# Fitting a Nanobody to a Helix-and-Strand Site on 4-Vinyl Reductase

The target is 4-vinyl reductase from a Clostridia bacterium; the sequence used here may be only one domain of it. The binder is a nanobody, a single antibody domain that meets its target mainly through three loops: CDR1, CDR2 and CDR3. No binding was measured here: the structures and the effects on affinity are all a model's predictions.

Target sequence: MGGRSVTAVVGREIGKSLGCMTVEDFLKVLLDLKIGMPEVVEKSERKIVIQLHDCMVCDGMDDVGEMVCDLEGAIIEGALASILNRPVSVKETQCNCNGDGVCEFTATIR

Starting nanobody, the first baseline: QVQLVESGGGLVQAGDSLRLACAASGITFSIHAMGWFRQAPGKEREYIARISWSSRRIYYADSVKGRYTISRDNAKNTAYLQMNSLKPEDTANYYCAAGIVFLPDDDESLFDYWGQGTQVTVSS

Predicted starting complex, target first:
């Protein structure tokens, strides 16, 4: 585990515990929890890219925002790994908070 | 169970306008991209238009660009296709579709759910 982040461990466990069976179910959970308005903008055998629109925590300019984005990434990682039954690594590849508040997470599926 | 129900089709004359509606149930409409396709007798199904859940991303096939407008009302779980300046070659069965993946692509595999279609017939 690169860096012993409590956020990463907790987030992955939360994502797994959601019990989602499909990506669609997971996106609905993100919406219901008011984390943001999710959209899948790339999907292949090895890669899923999810954007969260209207993400209130995507300001990116404060330490709390960074911690929440790390948590979101870890939740996505845990949920997708559980849904796909495969190792998944998630990185935040974009955080654009200019008015619209968009966070982008790229999941690599092994 | 998911249902997409198209309505608003019919017989019209060349130059007329029609507005199609696609009422969705059984899905979380606000996370689905919506699309419209059509199929003329004896032809492959043809992509027409798609719209993201936020309506911020809209794409049209070249064959209908400038004449058709896609829109949606997330509060009513309904997508719309406004068709203007209709031509006999627009005669087809029109299908709405829904999917969680949004790409500017005419690939039918991006859509998980399909309606049964509504017939539009344009006479000369």
């Amino acid at each position: 585990m690169g860096g012993r982040s409590v956020t990463a461990v907790v987030g992955r466990e939360i994502g797994k515990s959601l019990g989602c069976m499909t990506v669609e179910d997971f996106l609905k959970v993100l919406l219901d929890l008011k984390i943001g308005m999710p959209e899948v903008v790339e999907k292949s055998e090895r890669k899923i890219v999810i954007q969260l629109h209207d993400c209130m925590v995507c300001d990116g300019m404060d330490d709390v925002g960074e911690m929440v984005c790390d948590l979101e990434g870890a939740i996505i990682e845990g949920a997708l790994a559980s849904i796909l039954n495969r190792p998944v690594s998630v990185k935040e590849t974009q955080c654009n908070c200019n008015g619209d508040g968009v966070c982008e997470f790229t999941a690599t599926i092994r | 169970q998911v249902q997409l129900v198209e309505s608003g089709g019919g017989l019209v004359q060349a130059g007329d306008s029609l507005r199609l509606a696609c009422a969705a149930s059984g899905i979380t409409f606000s996370i689905h991209a919506m699309g419209w396709f059509r199929q003329a007798p004896g032809k492959e199904r043809e992509y027409i238009a798609r719209i993201s859940w936020s309506s911020r991303r809209i794409y049209y096939a070249d064959s209908v660009k400038g004449r058709y407008t896609i829109s949606r009302d997330n509060a009513k779980n309904t997508a719309y296709l406004q068709m203007n300046s209709l031509k006999p070659e627009d005669t087809a069965n029109y299908y709405c579709a829904a999917g969680i993946v949004f790409l500017p692509d005419d690939d039918e595999s991006l859509f998980d759910y399909w309606g049964q279609g509504t017939q539009v017939t344009v006479s000369s």

Residues in both chains are numbered sequentially, so the nanobody positions do not follow an antibody numbering scheme.

The site on the target has two neighboring parts. One is a helical face with V23, E24, L27, K28 and L31. The other is a strand region running from M37 to K43, with H53 and D54 close by. The site mixes greasy side chains with charged ones, so a binder has to satisfy both.

In the starting model, CDR1 and CDR3 share the helices. The binder's I31 packs against L27, K28, L31 and P38, while H32 and Y113 both hydrogen-bond to E24. I100 rests on V23, E24 and L27. Along the strands, W53 in CDR2 covers M37, E39 and H53, V101 packs on V40 and K43, and F102 makes a backbone-to-backbone hydrogen bond with V40.

## CDR3 and CDR1 against the helical face

The first variant is I100T. I100 sits in CDR3, with its greasy side chain against the target's V23, E24 and L27. The variant ranks far worse in the model's prediction, and the baseline stands. No trustworthy pose comes out for T100, so its contacts cannot be read. Threonine is smaller and more polar than isoleucine, which probably suits V23 and L27 less well.

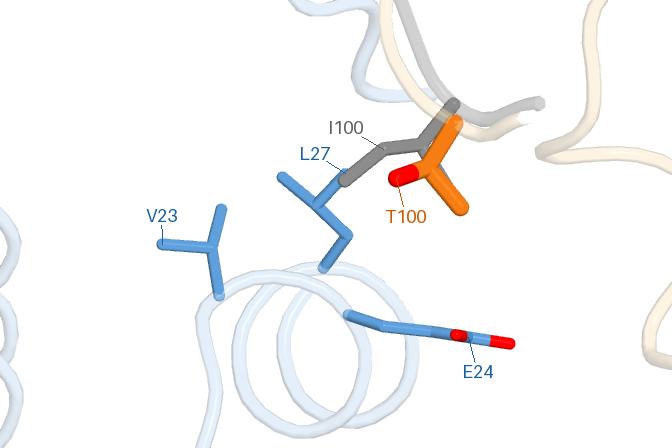
I100T in close-up, with the old side chain in gray, the new one in orange and the target's V23, E24 and L27 in blue. Dashes in these pictures mark polar contacts in a single prediction; the text follows the consensus of the predictions, so the two can differ.

The next variant is H32R, in CDR1. H32 hydrogen-bonds to the target's E24 and packs against it. The change is predicted to weaken binding, so H32 stays. The model gives no reliable placement for R32. Arginine's positive charge should attract E24, so charge alone does not explain the drop; the longer side chain may simply fit poorly.

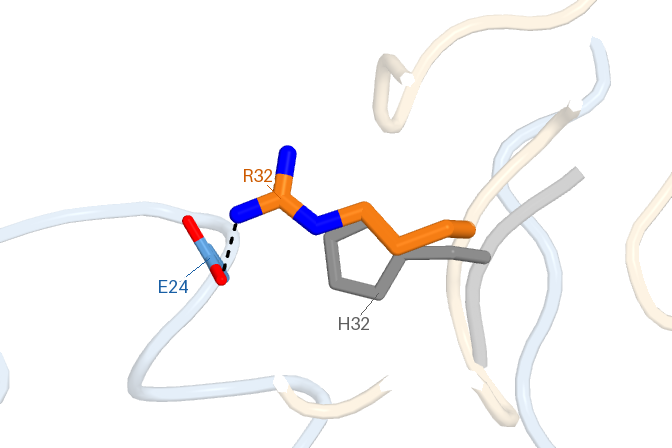
H32R in close-up, beside the target's E24.

I100P returns to the CDR3 position that covers V23, E24 and L27. The model computes this change to be unfavorable, and the baseline is kept. Again the new contacts are uncertain. Proline is nonpolar but rigid, and that rigidity may disturb the loop.

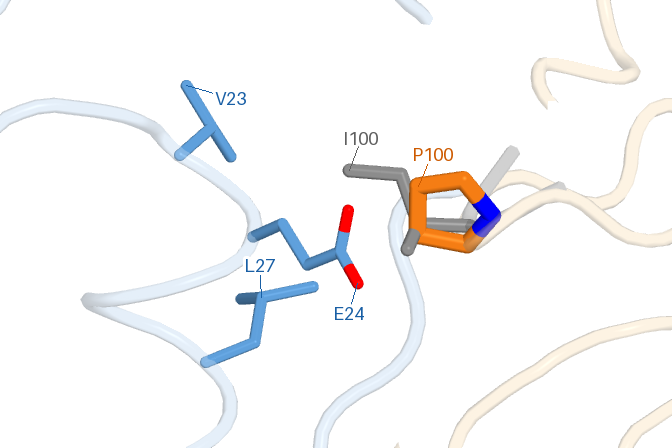
I100P laid onto the earlier design's pose, near the target's V23, E24 and L27.

Two changes come together in the following variant: R56K in CDR2 and I100L in CDR3. In the baseline, R56 only grazes the target's H53, while I100 holds its place on the helix. The pair is less likely to bind, by the model, and is not carried forward. Neither new side chain has a dependable pose. Both changes are conservative, keeping the positive charge at one position and the greasy character at the other, so the contacts do not explain the loss or assign it to either change.

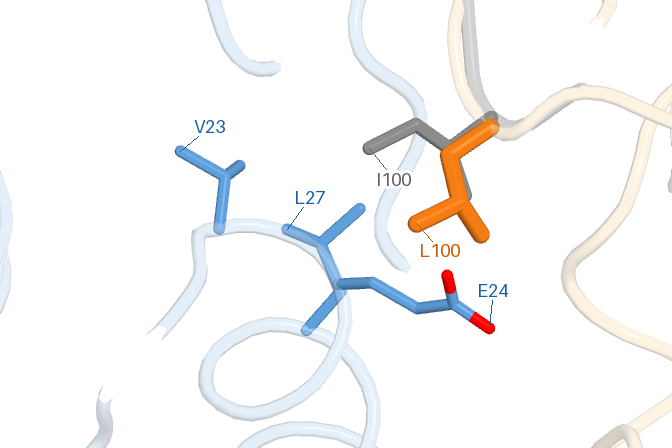
I100L, from the variant that also carries R56K, laid onto the earlier design's pose near the target's V23, E24 and L27.

Another pair is I100V with Y113T, both in CDR3. I100 covers V23, E24 and L27, and Y113 hydrogen-bonds to E24 and packs on it. This variant is expected to reduce affinity, and the baseline holds. The model does not place V100 or T113 with confidence. Both replacements are smaller than the originals, so lost packing is a plausible cause, but the two effects cannot be separated.

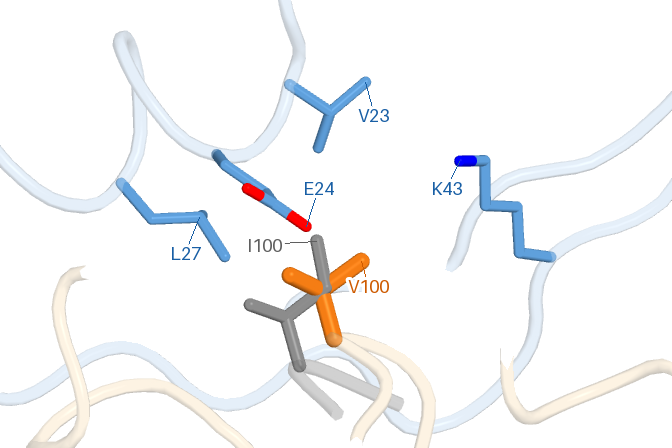
I100V, from the variant that also carries Y113T, near the target's V23, E24, L27 and K43.

## CDR2 beside E39

S52N changes a CDR2 residue that makes only slight contact with the target's E39. The variant ranks better by prediction and becomes the new baseline. N52 now hydrogen-bonds to E39, although the binder's R57 loses its hydrogen bond to Q51. Asparagine is polar and still compact, which likely suits a charged neighbor at close range.

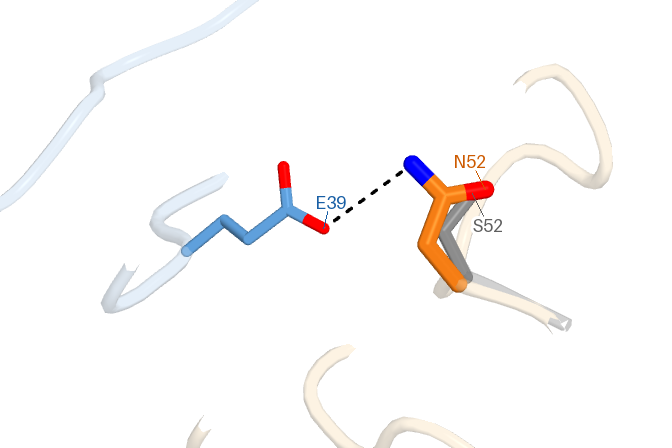
S52N in close-up, beside the target's E39.

The same position changes again in N52Y, which replaces the asparagine now bonded to E39. The model ranks this variant far worse, so N52 stays. Y52 has no settled pose to inspect. A bulky aromatic ring probably crowds a spot that accepts the smaller asparagine.

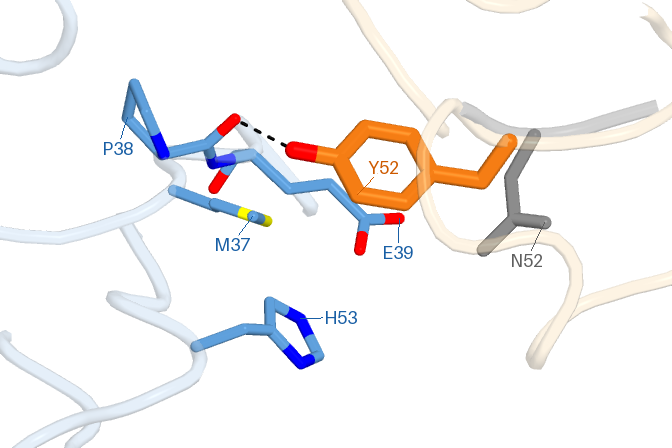
N52Y in close-up, with the target's M37, P38, E39 and H53.

## CDR3 along the strand

L103R alters a CDR3 residue that lies at the edge of the interface, brushing the target's V41 and E42. The change is predicted to weaken binding, and the baseline is unchanged. R103's side chain does gain a hydrogen bond to the backbone of V41. Elsewhere, I31 no longer packs on P38 and Y113 no longer packs on E24, while D112 moves out of its unfavorable closeness to E24. The new bond may not repay the lost packing.

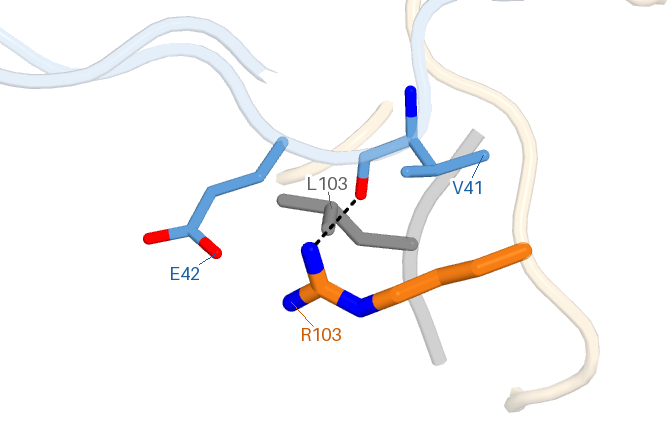
L103R in close-up, near the target's V41 and E42.

The next variant joins F102E and L103D. F102 packs on the target's E39 and shares a backbone hydrogen bond with V40; L103 still only skims V41 and E42. This variant ranks about level with the baseline in the computation, so it is not adopted. E102 keeps the packing and the backbone bond but brings a second negative charge close to E39. D103 touches V40 and V41 lightly, I31 loses L31, and V101 loses V40. The surviving backbone bond, which does not depend on the side chain's chemistry, may help offset these costs.

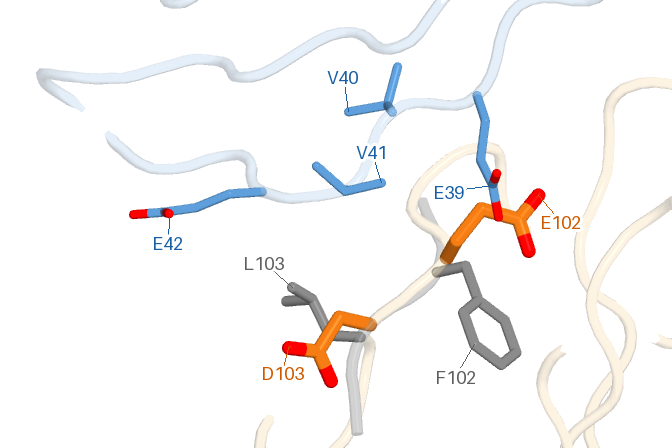
F102E and L103D in close-up, near the target's E39, V40, V41 and E42.

## CDR1 and CDR2 around M37

S30R changes a small CDR1 residue that lightly touches the target's L31 and M37. The model predicts stronger binding, and R30 joins N52 in the baseline. R30 packs against L31 and M37, while I31 also gains M37 and L103 gains E42. Arginine carries a long carbon chain beneath its charge, and that chain can plausibly cover greasy neighbors.

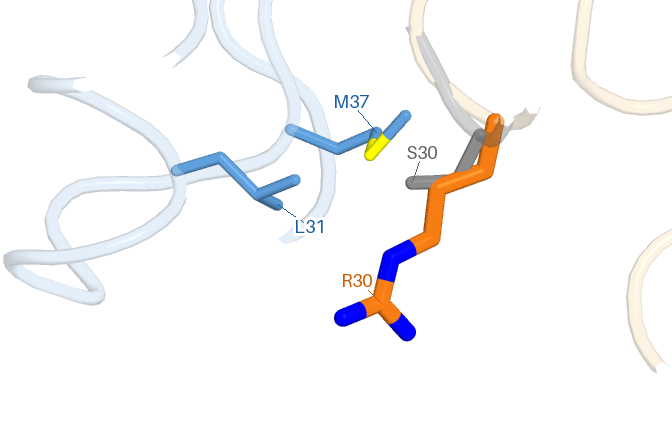
S30R in close-up, near the target's L31 and M37.

R56N is tested on its own. In this baseline, CDR2's R56 forms a salt bridge with the target's D100. The change is computed to be neutral, and R56 is retained. N56 has no lasting contact with the target. An exposed salt bridge often adds little, because both charges must give up water to form it, and that may be the case here.

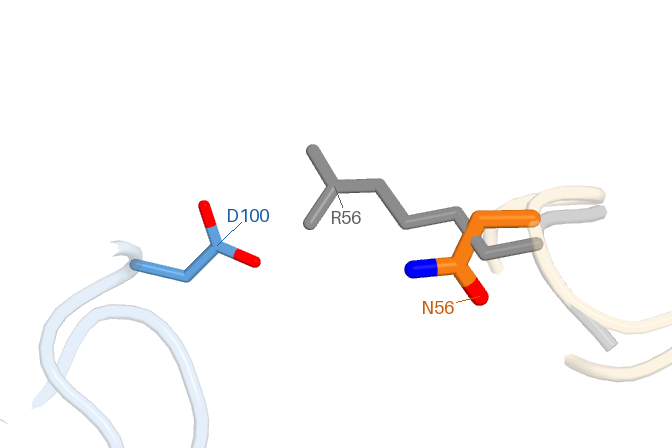
R56N in close-up, beside the target's D100.

N52K replaces the CDR2 asparagine that hydrogen-bonds to E39. The variant is far less likely to bind, by the model, and N52 remains. Yet K52 packs on E39 and forms a salt bridge with it. Elsewhere, I31 loses K28 and L103 loses E42. The opposite charges look favorable, so the local contacts do not account for the result; the longer side chain may disturb the surrounding fit.

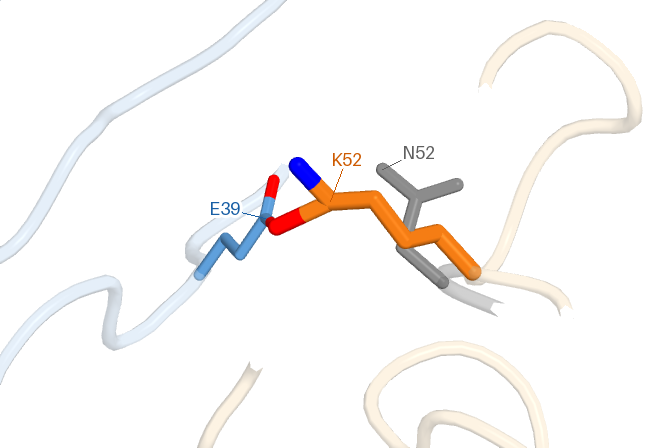
N52K in close-up, beside the target's E39.

## CDR3 over V40 to K43

V101Y and L103G arrive together. V101 packs on the target's V40 and K43, and L103 packs on E42. The pair is expected to enhance affinity, and both changes enter the baseline. Y101 now spreads over V40, V41, E42 and K43, while G103 only brushes V41. Tyrosine's larger aromatic surface may make up for the side chain removed at 103, but the gain belongs to the pair.

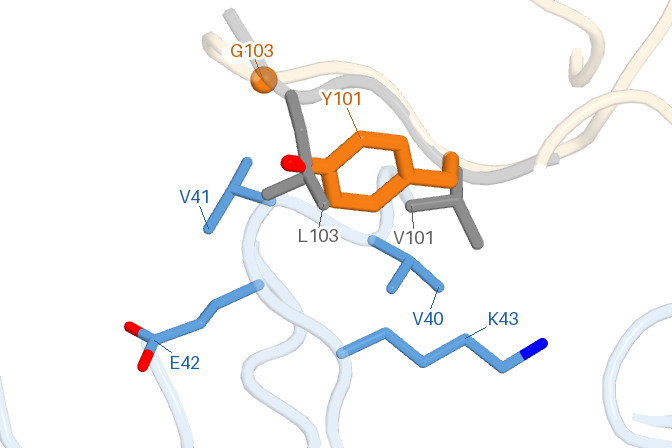
V101Y and L103G in close-up, near the target's V40, V41, E42 and K43.

## CDR1 between helix and strand

I31R changes the CDR1 isoleucine that packs among the target's L27, K28, L31, M37 and P38. The model ranks it far worse, and I31 stays. R31 cannot be placed reliably. A positive charge is probably a poor match for this largely greasy pocket, with K28 also close by.

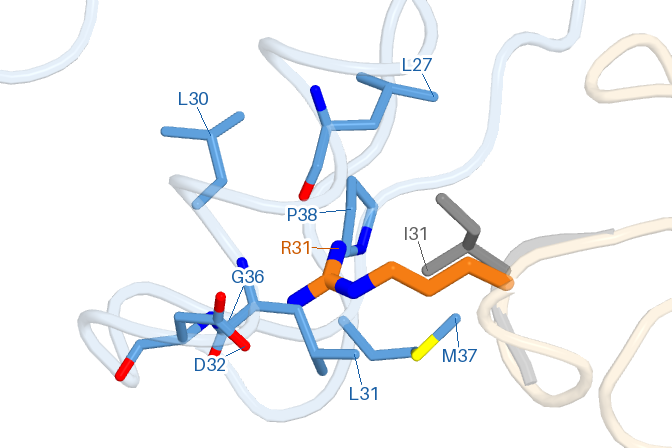
I31R laid onto the earlier design's pose, among the target's L27, L30, L31, D32, G36, M37 and P38.

## CDR3 and its neighbors across the site

I100Y and Y101R form the next variant. I100 packs on V23, E24 and L27, and Y101 covers V40 through K43. The combination is predicted to bind less well, and neither change is kept. Y100 actually reaches further, adding V40 and K43 to the helix contacts. R101 keeps V40 and K43 but loses V41 and E42, and its positive charge lies near K43's. That repulsion may contribute, though the pair leaves each change's share unknown.

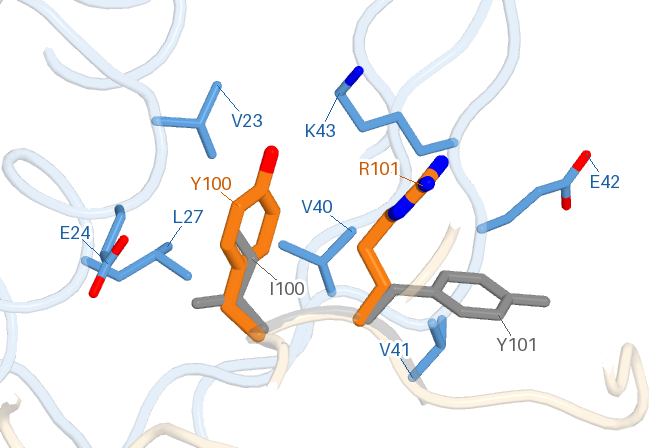
I100Y and Y101R in close-up, near the target's V23, E24, L27, V40, V41, E42 and K43.

W53R replaces the CDR2 tryptophan that packs on M37, E39 and H53. Its computed ranking is about the same as the baseline's, so W53 stays. R53 keeps M37 but gives up E39 and H53; I31 also loses M37, while I100 gains V40. The lost packing would suggest a decline, so the contacts do not fully explain this tolerance.

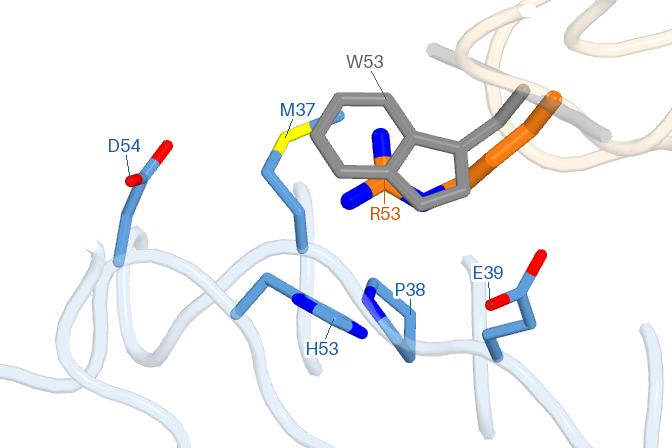
W53R in close-up, near the target's M37, P38, E39, H53 and D54.

A33P in CDR1 is paired with Y101V in CDR3. A33 makes no steady contact with the target, while Y101 packs on V40, V41, E42 and K43. The model ranks the pair better, and both changes are carried forward. P33 still has no steady contact. V101 keeps V40, E42 and K43, while I31 loses P38 and I100 loses L27. Proline may stiffen CDR1, but these contacts neither show that nor divide the credit.

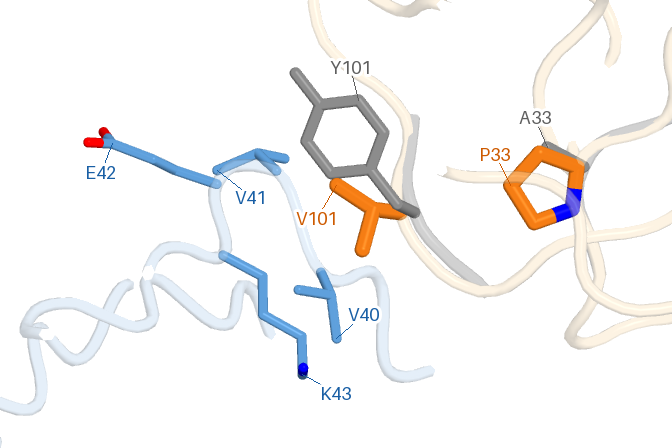
Y101V and A33P in close-up, with the target's V40, V41, E42 and K43.

## The assembled interface

This last baseline is the overall best. It differs from the start by S30R, A33P, S52N and L103G, with valine back at 101, and it is predicted to bind far better than the starting design.

Best design: QVQLVESGGGLVQAGDSLRLACAASGITFRIHPMGWFRQAPGKEREYIARINWSSRRIYYADSVKGRYTISRDNAKNTAYLQMNSLKPEDTANYYCAAGIVFGPDDDESLFDYWGQGTQVTVSS

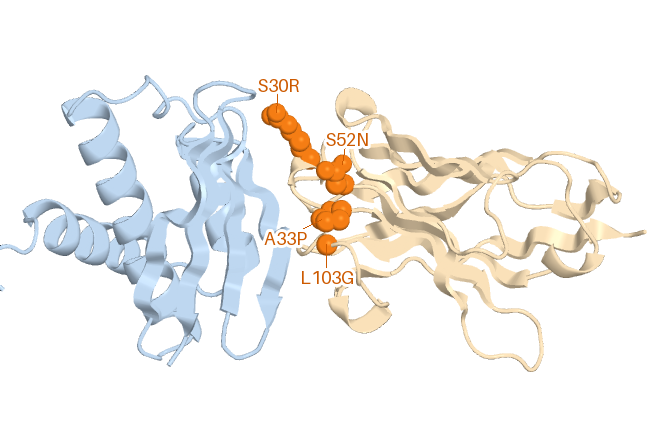
The whole complex, with the target in pale blue, the binder in pale orange and the side chains that differ from the start as orange spheres.

## What this target wants from a binder

On the helical side, the predictions favor isoleucine at 100 against V23 and E24. Threonine and proline each do worse alone; leucine, valine and tyrosine do worse only in pairs, so the case against them is less certain. I31 should also stay greasy, next to K28 and M37, since arginine there is strongly disfavored. H32 and Y113 offer E24 polar, hydrogen-bonding partners. Arginine is a poor substitute for H32, while Y113 was changed only alongside I100.

Beside E39, position 52 favors a compact polar residue. Asparagine improves on serine, whereas tyrosine and lysine both fall far behind, even though lysine gains a salt bridge. An attractive charge pair is therefore no guarantee of a better predicted fit. R30 suits M37 nearby, and W53 and R56 each appear replaceable in the single changes tried.

Along V40 to K43, valine at 101 serves well in the best design, and tyrosine also appears in an improved pair. Arginine there, close to K43, is best avoided, though it was tried only with I100Y. F102's backbone bond to V40 persists even when its side chain changes. Position 103 does not need leucine: glycine belongs to an improved pair, while arginine alone is unfavorable. Overall, the predictions favor greasy packing on the helix and M37, compact polarity at E39, and no added positive charge near K28 or K43.